# Shaping a minibinder around a loop tryptophan

A tryptophan sits in a loop of the DUF1801 domain-containing protein from Kordiimonas, offering a binder a broad aromatic surface. Beside it run strands that mix hydrophobic and positively charged side chains. This site is the target for a 65-residue helical minibinder.

Target: MTIKPETVSAIMPAGFSTAVDKFLAALTHPRMADINVVRQPILAAHEELTEQVKWNAPSFCIDGDDRITMRLQPKAQVQVILHCGARAKTREGFSFDDPDRLARWIKPDRGVVDFRDQEDIATKQNAFACLVRRWAIATR

Starting binder: MSEAAIRAYRRFVRRKFAEERAKGTAPKDIAEFLIDVGAGNVLGFLSLREQERIIREEYRRVVRQ

The two are predicted to dock like this:
């Protein structure tokens, strides 16, 4: 589907949401630039992803269902959790390939990507964008 | 001050357990999710250990009913 430059569908993110920006400003995080660099590929991963404050963190949902949540506490942590919420919706036969081993997988449908600093973000950036895009498609 | 953060977090955890149980989510899955995601700690002043303790306390309370 081709998106025209003058038209953005109601389900496409137009950019960072005001609600999430306000939440982040109140957080007083020392790595705000890093957070926003990581947010961008998540928001771009799928046209149906919506950004909101959920689980007391920036969270990204499809049709109101959890798909991706950032973990920014404690201290200067910047992590991205790939998940499908608390209900075990994908435990039967679900598998997802992480060939670059970007995430630590707690469960087949729950993985954590950690970004230690700017160099780590730069190293992981392209693979991360691919990972979150594939995740959003696989968990629709 | 810390006590207020603990009380607020306990209330949040209790509410999330109630909401997810109403959807049919098993208490064990709720507890594991809250521990794994850690997103409920936005109050910012509770350690992960304190958060896990509060989550495990609610889990025990729910399963003993």
């Amino acid at each position: 589907m081709t998106i025209k430059p003058e038209t953005v569908s109601a389900i496409m993110p137009a950019g960072f949401s005001t609600a999430v920006d306000k939440f982040l400003a109140a957080l007083t995080h020392p790595r705000m630039a890093d957070i926003n660099v990581v947010r961008q590929p998540i928001l771009a991963a799928h046209e149906e992803l919506t950004e909101q404050v959920k689980w007391n963190a920036p969270s990204f949902c499809i049709d109101g269902d959890d798909r991706i949540t950032m973990r920014l506490q404690p201290k200067a942590q910047v992590q991205v959790i790939l998940h499908c919420g608390a209900r075990a919706k994908t435990r039967e036969g679900f598998s997802f390939d992480d060939p670059d081993r970007l995430a630590r997988w707690i469960k087949p449908d729950r993985g954590v990507v950690d970004f230690r600093d700017q160099e780590d973000i730069a190293t992981k950036q392209n693979a991360f964008a691919c990972l979150v895009r594939r995740w959003a498609i696989a968990t629709r | 001050m810390s006590e207020a953060a603990i009380r607020a977090y306990r209330r949040f955890v209790r509410r999330k357990f109630a909401e997810e149980r109403a959807k049919g989510t098993a208490p064990k899955d709720i507890a594991e999710f809250l521990i794994d995601v850690g997103a409920g700690n936005v109050l910012g002043f509770l350690s992960l250990r304190e958060q896990e303790r509060i989550i495990r306390e609610e889990y025990r309370r729910v399963v003993r009913q």

All structures and outcomes here are computed predictions, not measurements. Each design mutates the baseline, the best binder so far. Below, residues numbered under 50 belong to the binder, and higher ones, including that tryptophan, Trp55, to the target.

## 1. F33H and I35E

Phe33, in the second helix, rests against Trp55, His83, Gly85, Ala86 and Arg110, while Ile35 only grazes Arg71. The prediction for F33H with I35E is far worse, with no reliable bound structure. A polar ring may suit this patch poorly, though the new charge could also matter.

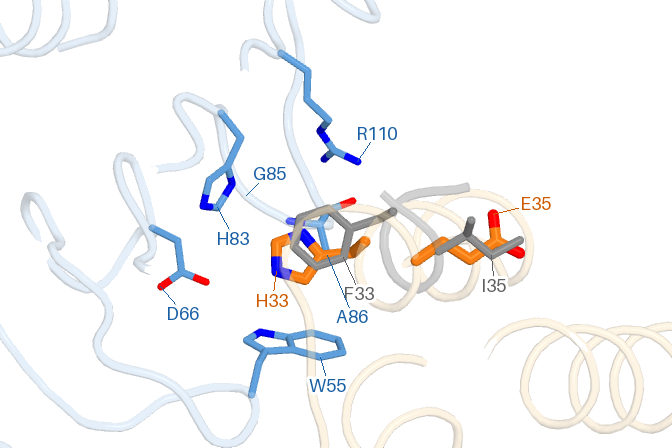
F33H and I35E near target Trp55, His83 and Arg110, with old side chains gray, new ones orange and target residues blue. These views use one predicted model apiece and draw its polar contacts as dashes; the text follows the consensus of the predictions, so the two can differ.

## 2. F12W and V42G

Phe12 in the first helix and Val42 in the loop after the second both touch Asn56. With F12W and V42G, predicted binding improves, making this the baseline.

Trp12 reaches Trp55 and hydrogen-bonds to Asn56. Gly42 makes little contact, but Asn41 gains hydrogen bonds to the backbone of Met70 and Leu72. The larger ring, a freer loop or both could be responsible.

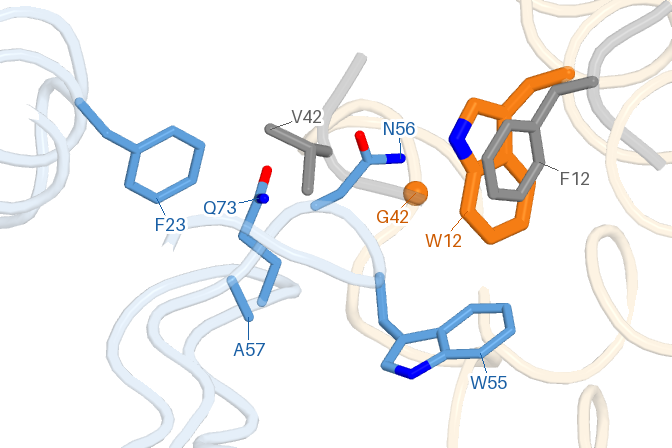
F12W and V42G with target Trp55, Asn56 and Gln73.

## 3. W12S and L34V

Trp12 covers Trp55 and Asn56, and Leu34 in the second helix also meets Trp55. After W12S and L34V, the modelled interface is worse. Val34 keeps its contact, but Ser12 hardly reaches Asn56, so the missing ring is the likelier cause.

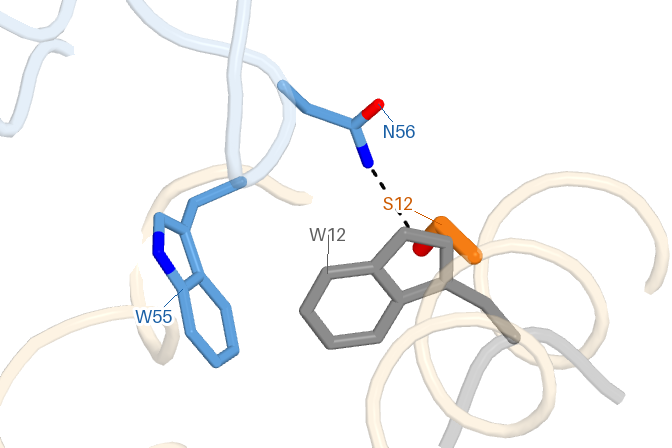
W12S beside target Trp55 and Asn56.

## 4. F33M and V37I

Phe33 lies between Trp55 and the His83 loop, and Val37, a turn along, touches Thr69, Ile81 and His83. For F33M and V37I, the prediction is about even.

Met33 trades His83 for Arg110, and Ile37 trades Thr69 for Trp55. Both remain hydrophobic, which may explain the tolerance.

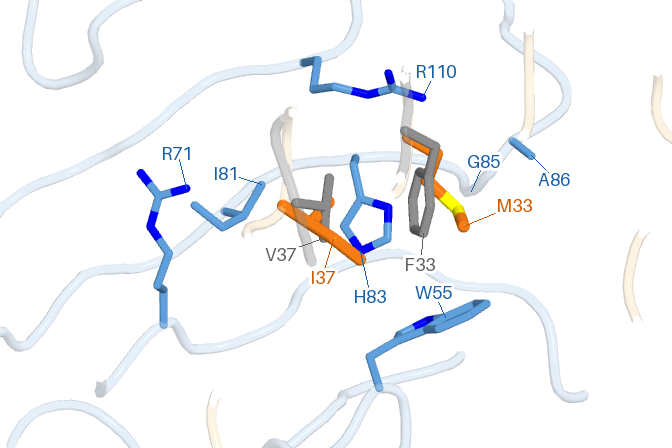
F33M and V37I among target Trp55, Ile81, His83 and Arg110.

## 5. E32K and F33K

Glu32 forms a salt bridge with Lys107, next to Phe33 on its patch. With E32K and F33K, predicted binding weakens sharply, and no convincing complex emerges. Two lysines near Lys107 and Arg110 probably bring repulsion, besides costing the aromatic packing.

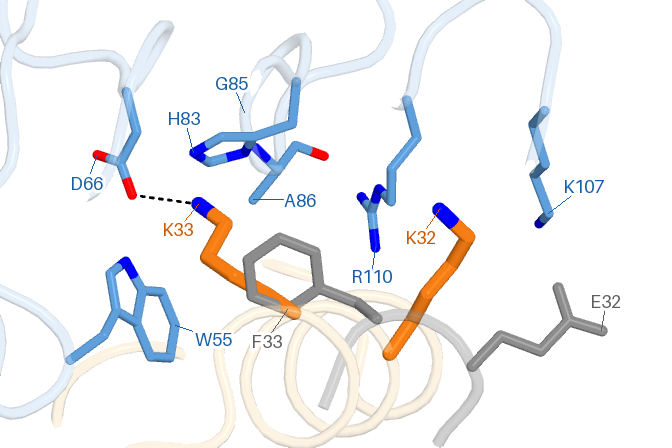
E32K and F33K near target Trp55, Lys107 and Arg110.

## 6. V37A and G44R

Val37 sits against the target's strands, and loop residue Gly44 hydrogen-bonds to Gln73 through its backbone. V37A with G44R is expected to bind less well.

Arg44 preserves that bond, while Ala37 touches only Ile81. Alanine may be too small here, or arginine unwelcome near a positive surface.

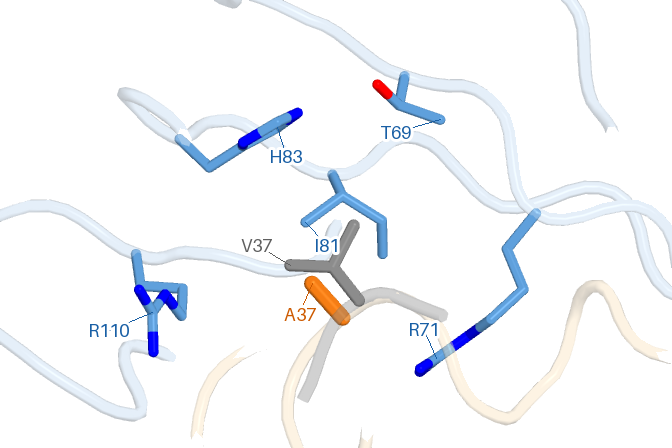
V37A facing target Thr69, Ile81 and His83.

## 7. D29E, L43M and G44S

Asp29 in the second helix brushes Ala86, loop residue Leu43 brushes Gln73, and Gly44 bonds to Gln73. The computed verdict on D29E, L43M and G44S is little change.

Glu29 reaches Ala88, Met43 stays peripheral and Ser44 loses the bond. These edge contacts seem minor, or their changes cancel.

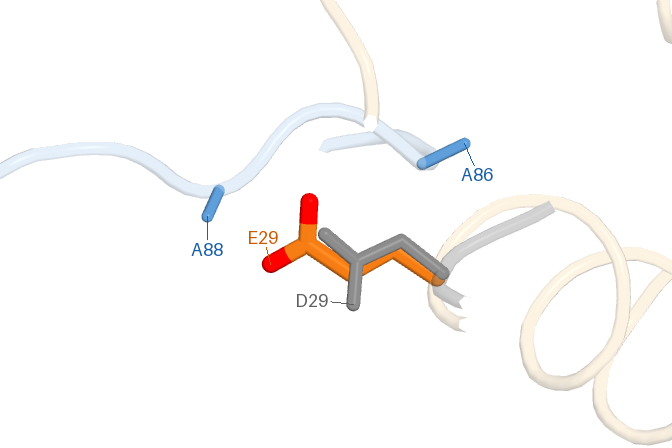
D29E beside target Ala86 and Ala88.

## 8. D29V and G40K

Asp29 skims Ala86, and Gly40 in the loop passes lightly by Arg71, Gln73 and Pro74. With D29V and G40K, modelled binding weakens.

Val29 remains marginal. Lys40 meets Asn56, but Asn41 loses its bonds to Met70 and Leu72, suggesting that a side chain at 40 disturbs the loop.

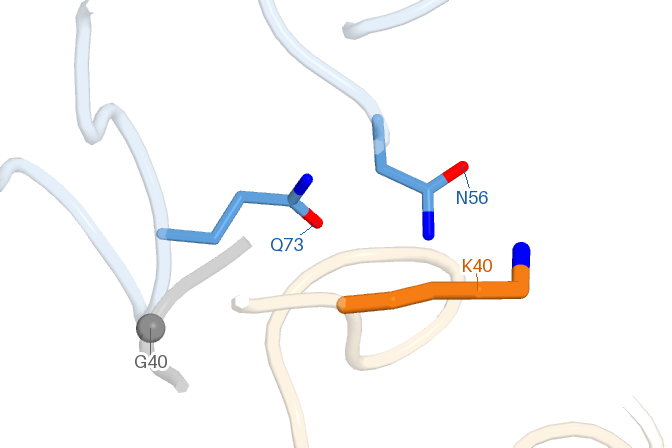
G40K near target Asn56 and Gln73, with the old binder laid onto the new pose.

## 9. F33L and D36Q

Phe33 occupies its usual patch. Asp36 touches Ile106, forms a salt bridge with Arg110 and bonds to Arg71 through its backbone. F33L with D36Q gives a poorer predicted interface.

Leu33 keeps the same neighbors, while Gln36 replaces the salt bridge with a hydrogen bond. Lost charge pairing is plausible, though leucine may also fit less snugly.

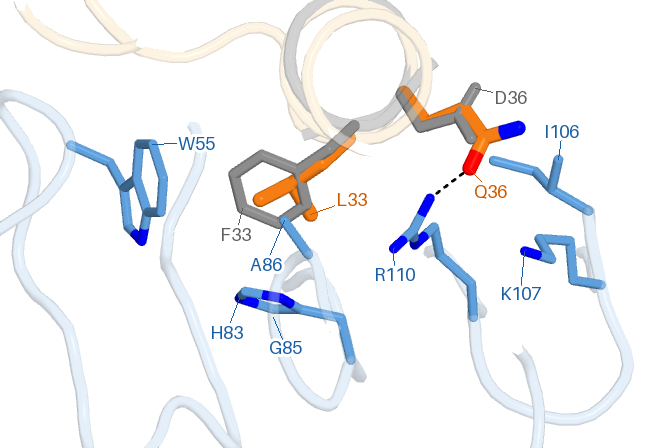
F33L and D36Q with target Trp55, His83, Ile106 and Arg110.

## 10. V37L, G40P and G44N

Val37 contacts Thr69, Ile81 and His83, while Gly40 and Gly44 lie near Gln73. For V37L, G40P and G44N, the prediction is far worse, with no dependable docked arrangement. Proline may forbid the loop's shape, or leucine may fit badly, but the causes cannot be separated.

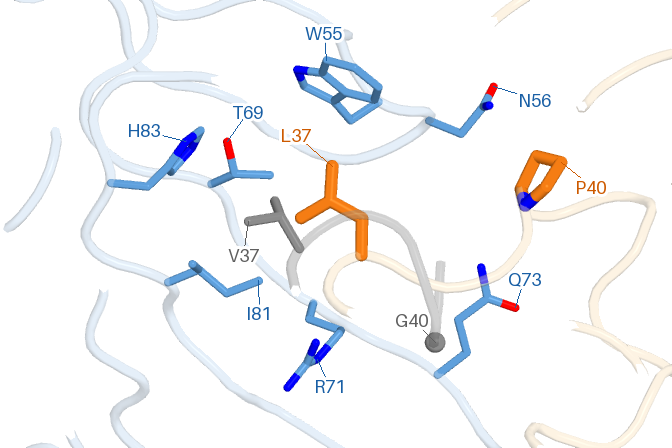
V37L and G40P near target Thr69, Arg71, Gln73 and Ile81.

## 11. E20R, L34Y and L43V

Glu20 in the first helix touches Trp55 and Ala86, Leu34 touches Trp55, and Leu43 grazes Gln73. With E20R, L34Y and L43V, predicted binding falls steeply.

Arg20 loses Ala86, and Val43 stays marginal. Arg20 and Tyr34 still meet Trp55, but Trp12 and Lys16 no longer do. Perhaps the larger residues upset the cluster around that ring.

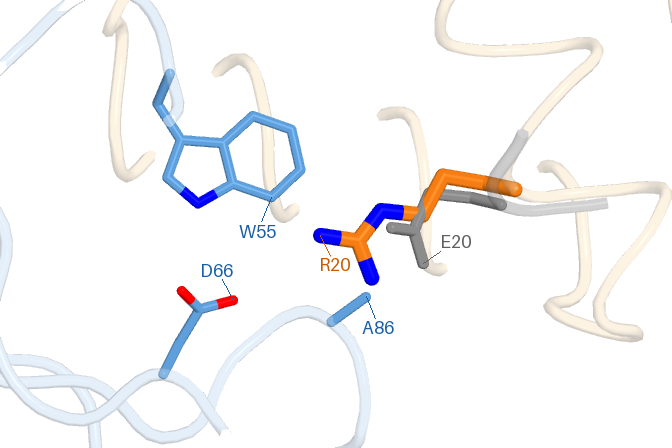
E20R beside target Trp55 and Ala86.

## 12. E20W and D36W

Glu20 borders Trp55 and Ala86, and Asp36 pairs with Arg110. E20W with D36W is predicted to fare worse than the baseline.

Trp20 adds Gly85, and Trp36 adds Ile81, His83 and Val112. However, the salt bridge disappears, as does Asn41's bond to Met70. Extra packing apparently cannot replace these polar interactions.

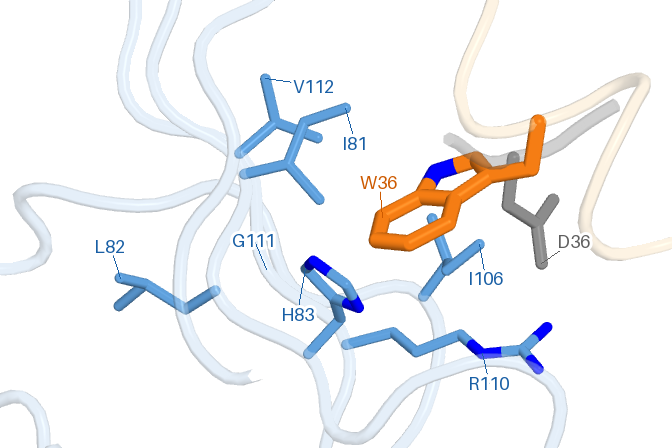
D36W among target Ile81, His83, Arg110 and Val112.

## 13. K16Q and V37T

Lys16 in the first helix leans on Trp55, and Val37 on Thr69, Ile81 and His83. For K16Q and V37T, the prediction is better, and both carry forward.

Gln16 retains Trp55, while Thr37 packs only against Ile81. Gly40's backbone gains hydrogen bonds to Trp55 and Asn56, and Lys107 switches partners from Glu32 to Asp36. Threonine keeps valine's branched shape, and the gain may come from the loop settling differently or from shedding a positive charge.

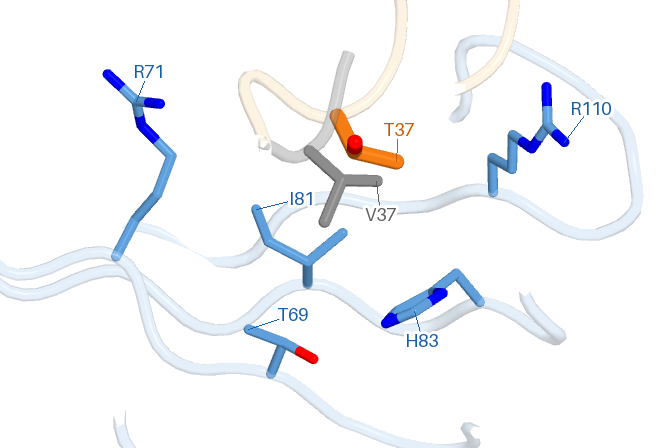
V37T near target Thr69, Arg71 and Ile81.

## 14. G38R, A39N and N41P

In the loop, Gly38 grazes Arg71, Ala39 touches Trp55, and Asn41 bonds to Arg71 and contacts Gln73. With G38R, A39N and N41P, predicted binding improves, and all three join the baseline.

Arg38 and Pro41 make little contact. Asn39 packs against Arg71 and hydrogen-bonds to the backbone of Trp55 and Met70, though Gly40 loses its Trp55 bond. The amide may bridge two parts of the site while proline stiffens the loop.

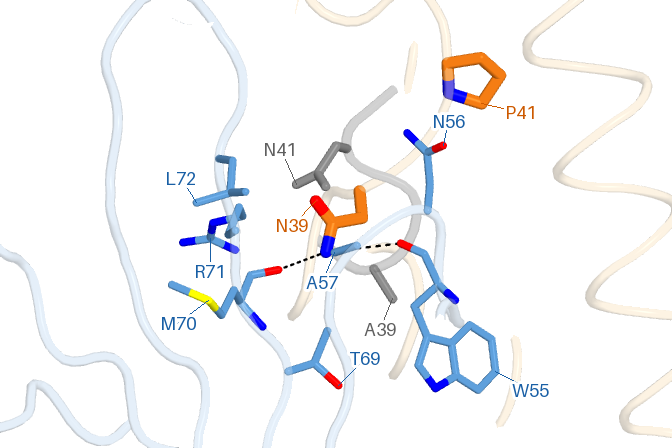
A39N and N41P with target Trp55, Asn56, Met70 and Arg71.

## 15. W12Y, D29M and L34Q

Trp12 covers Trp55 and Asn56, Asp29 skims Ala86 and Ala88, and Leu34 meets Trp55. After W12Y, D29M and L34Q, the modelled interface is much worse.

Tyr12 keeps both partners and bonds to their backbone, Gln34 still touches Trp55, and Met29 has no stable contact. Thr37 loses its backbone bond to Arg71, but the contacts do not explain so large a drop.

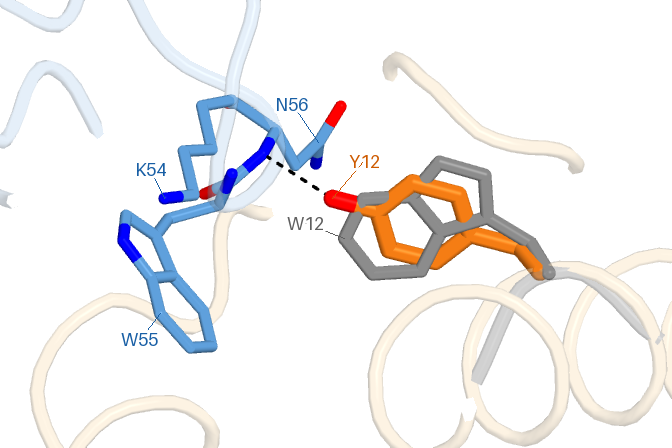
W12Y near target Lys54, Trp55 and Asn56, with the old binder laid onto the new pose.

## 16. N39L and G44W

Asn39 bonds to the backbone of Trp55 and Met70, while Gly44 just reaches Pro74. The prediction for N39L and G44W is roughly unchanged, so the baseline stands.

Leu39 exchanges those bonds for packing against Trp55, Thr69, Arg71 and Ile81, and Trp44 meets Pro74 and Lys75. The added packing may offset the lost bonds.

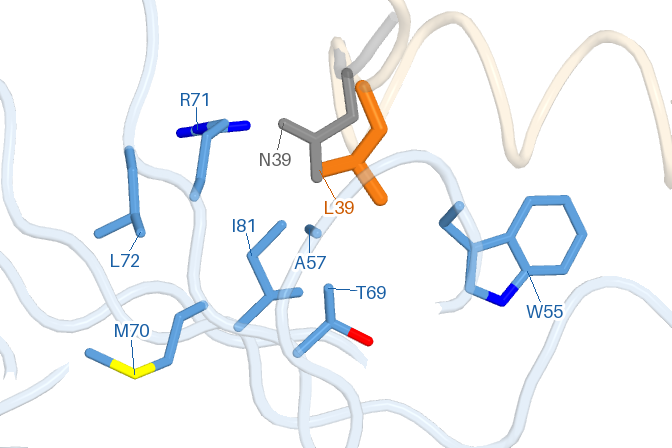
N39L among target Trp55, Thr69, Arg71 and Ile81.

## What this target wants

Design 14 is the best overall, with a confidently modelled interface and far better predicted binding than the start. It carries F12W, K16Q, V37T, G38R, A39N, N41P and V42G.

Final binder: MSEAAIRAYRRWVRRQFAEERAKGTAPKDIAEFLIDTRNGPGLGFLSLREQERIIREEYRRVVRQ

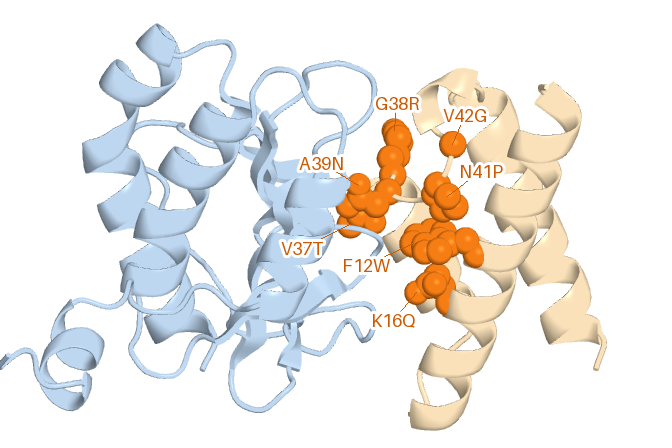
The final complex, with the target pale blue, the binder pale orange and side chains that differ from the start as orange spheres.

Because mutations came in groups, single-position preferences are inferences. The predictions favor surrounding target Trp55 with binder Trp12, Gln16, Glu20, Leu34 and a large hydrophobic residue at 33, either phenylalanine or methionine. They favor aspartate at 36, facing Lys107 and Arg110, and a side chain branched near the backbone at 37, such as threonine, against Ile81. In the loop, they favor glycine at 40, while 39 accepts hydrogen-bonding asparagine or, alongside Trp44, hydrophobic leucine.

The predictions argue against polar or positive residues at 33, losing the charge at 36, shrinking Trp12, crowding Trp55 from positions 20 and 34, and placing lysine or proline at 40.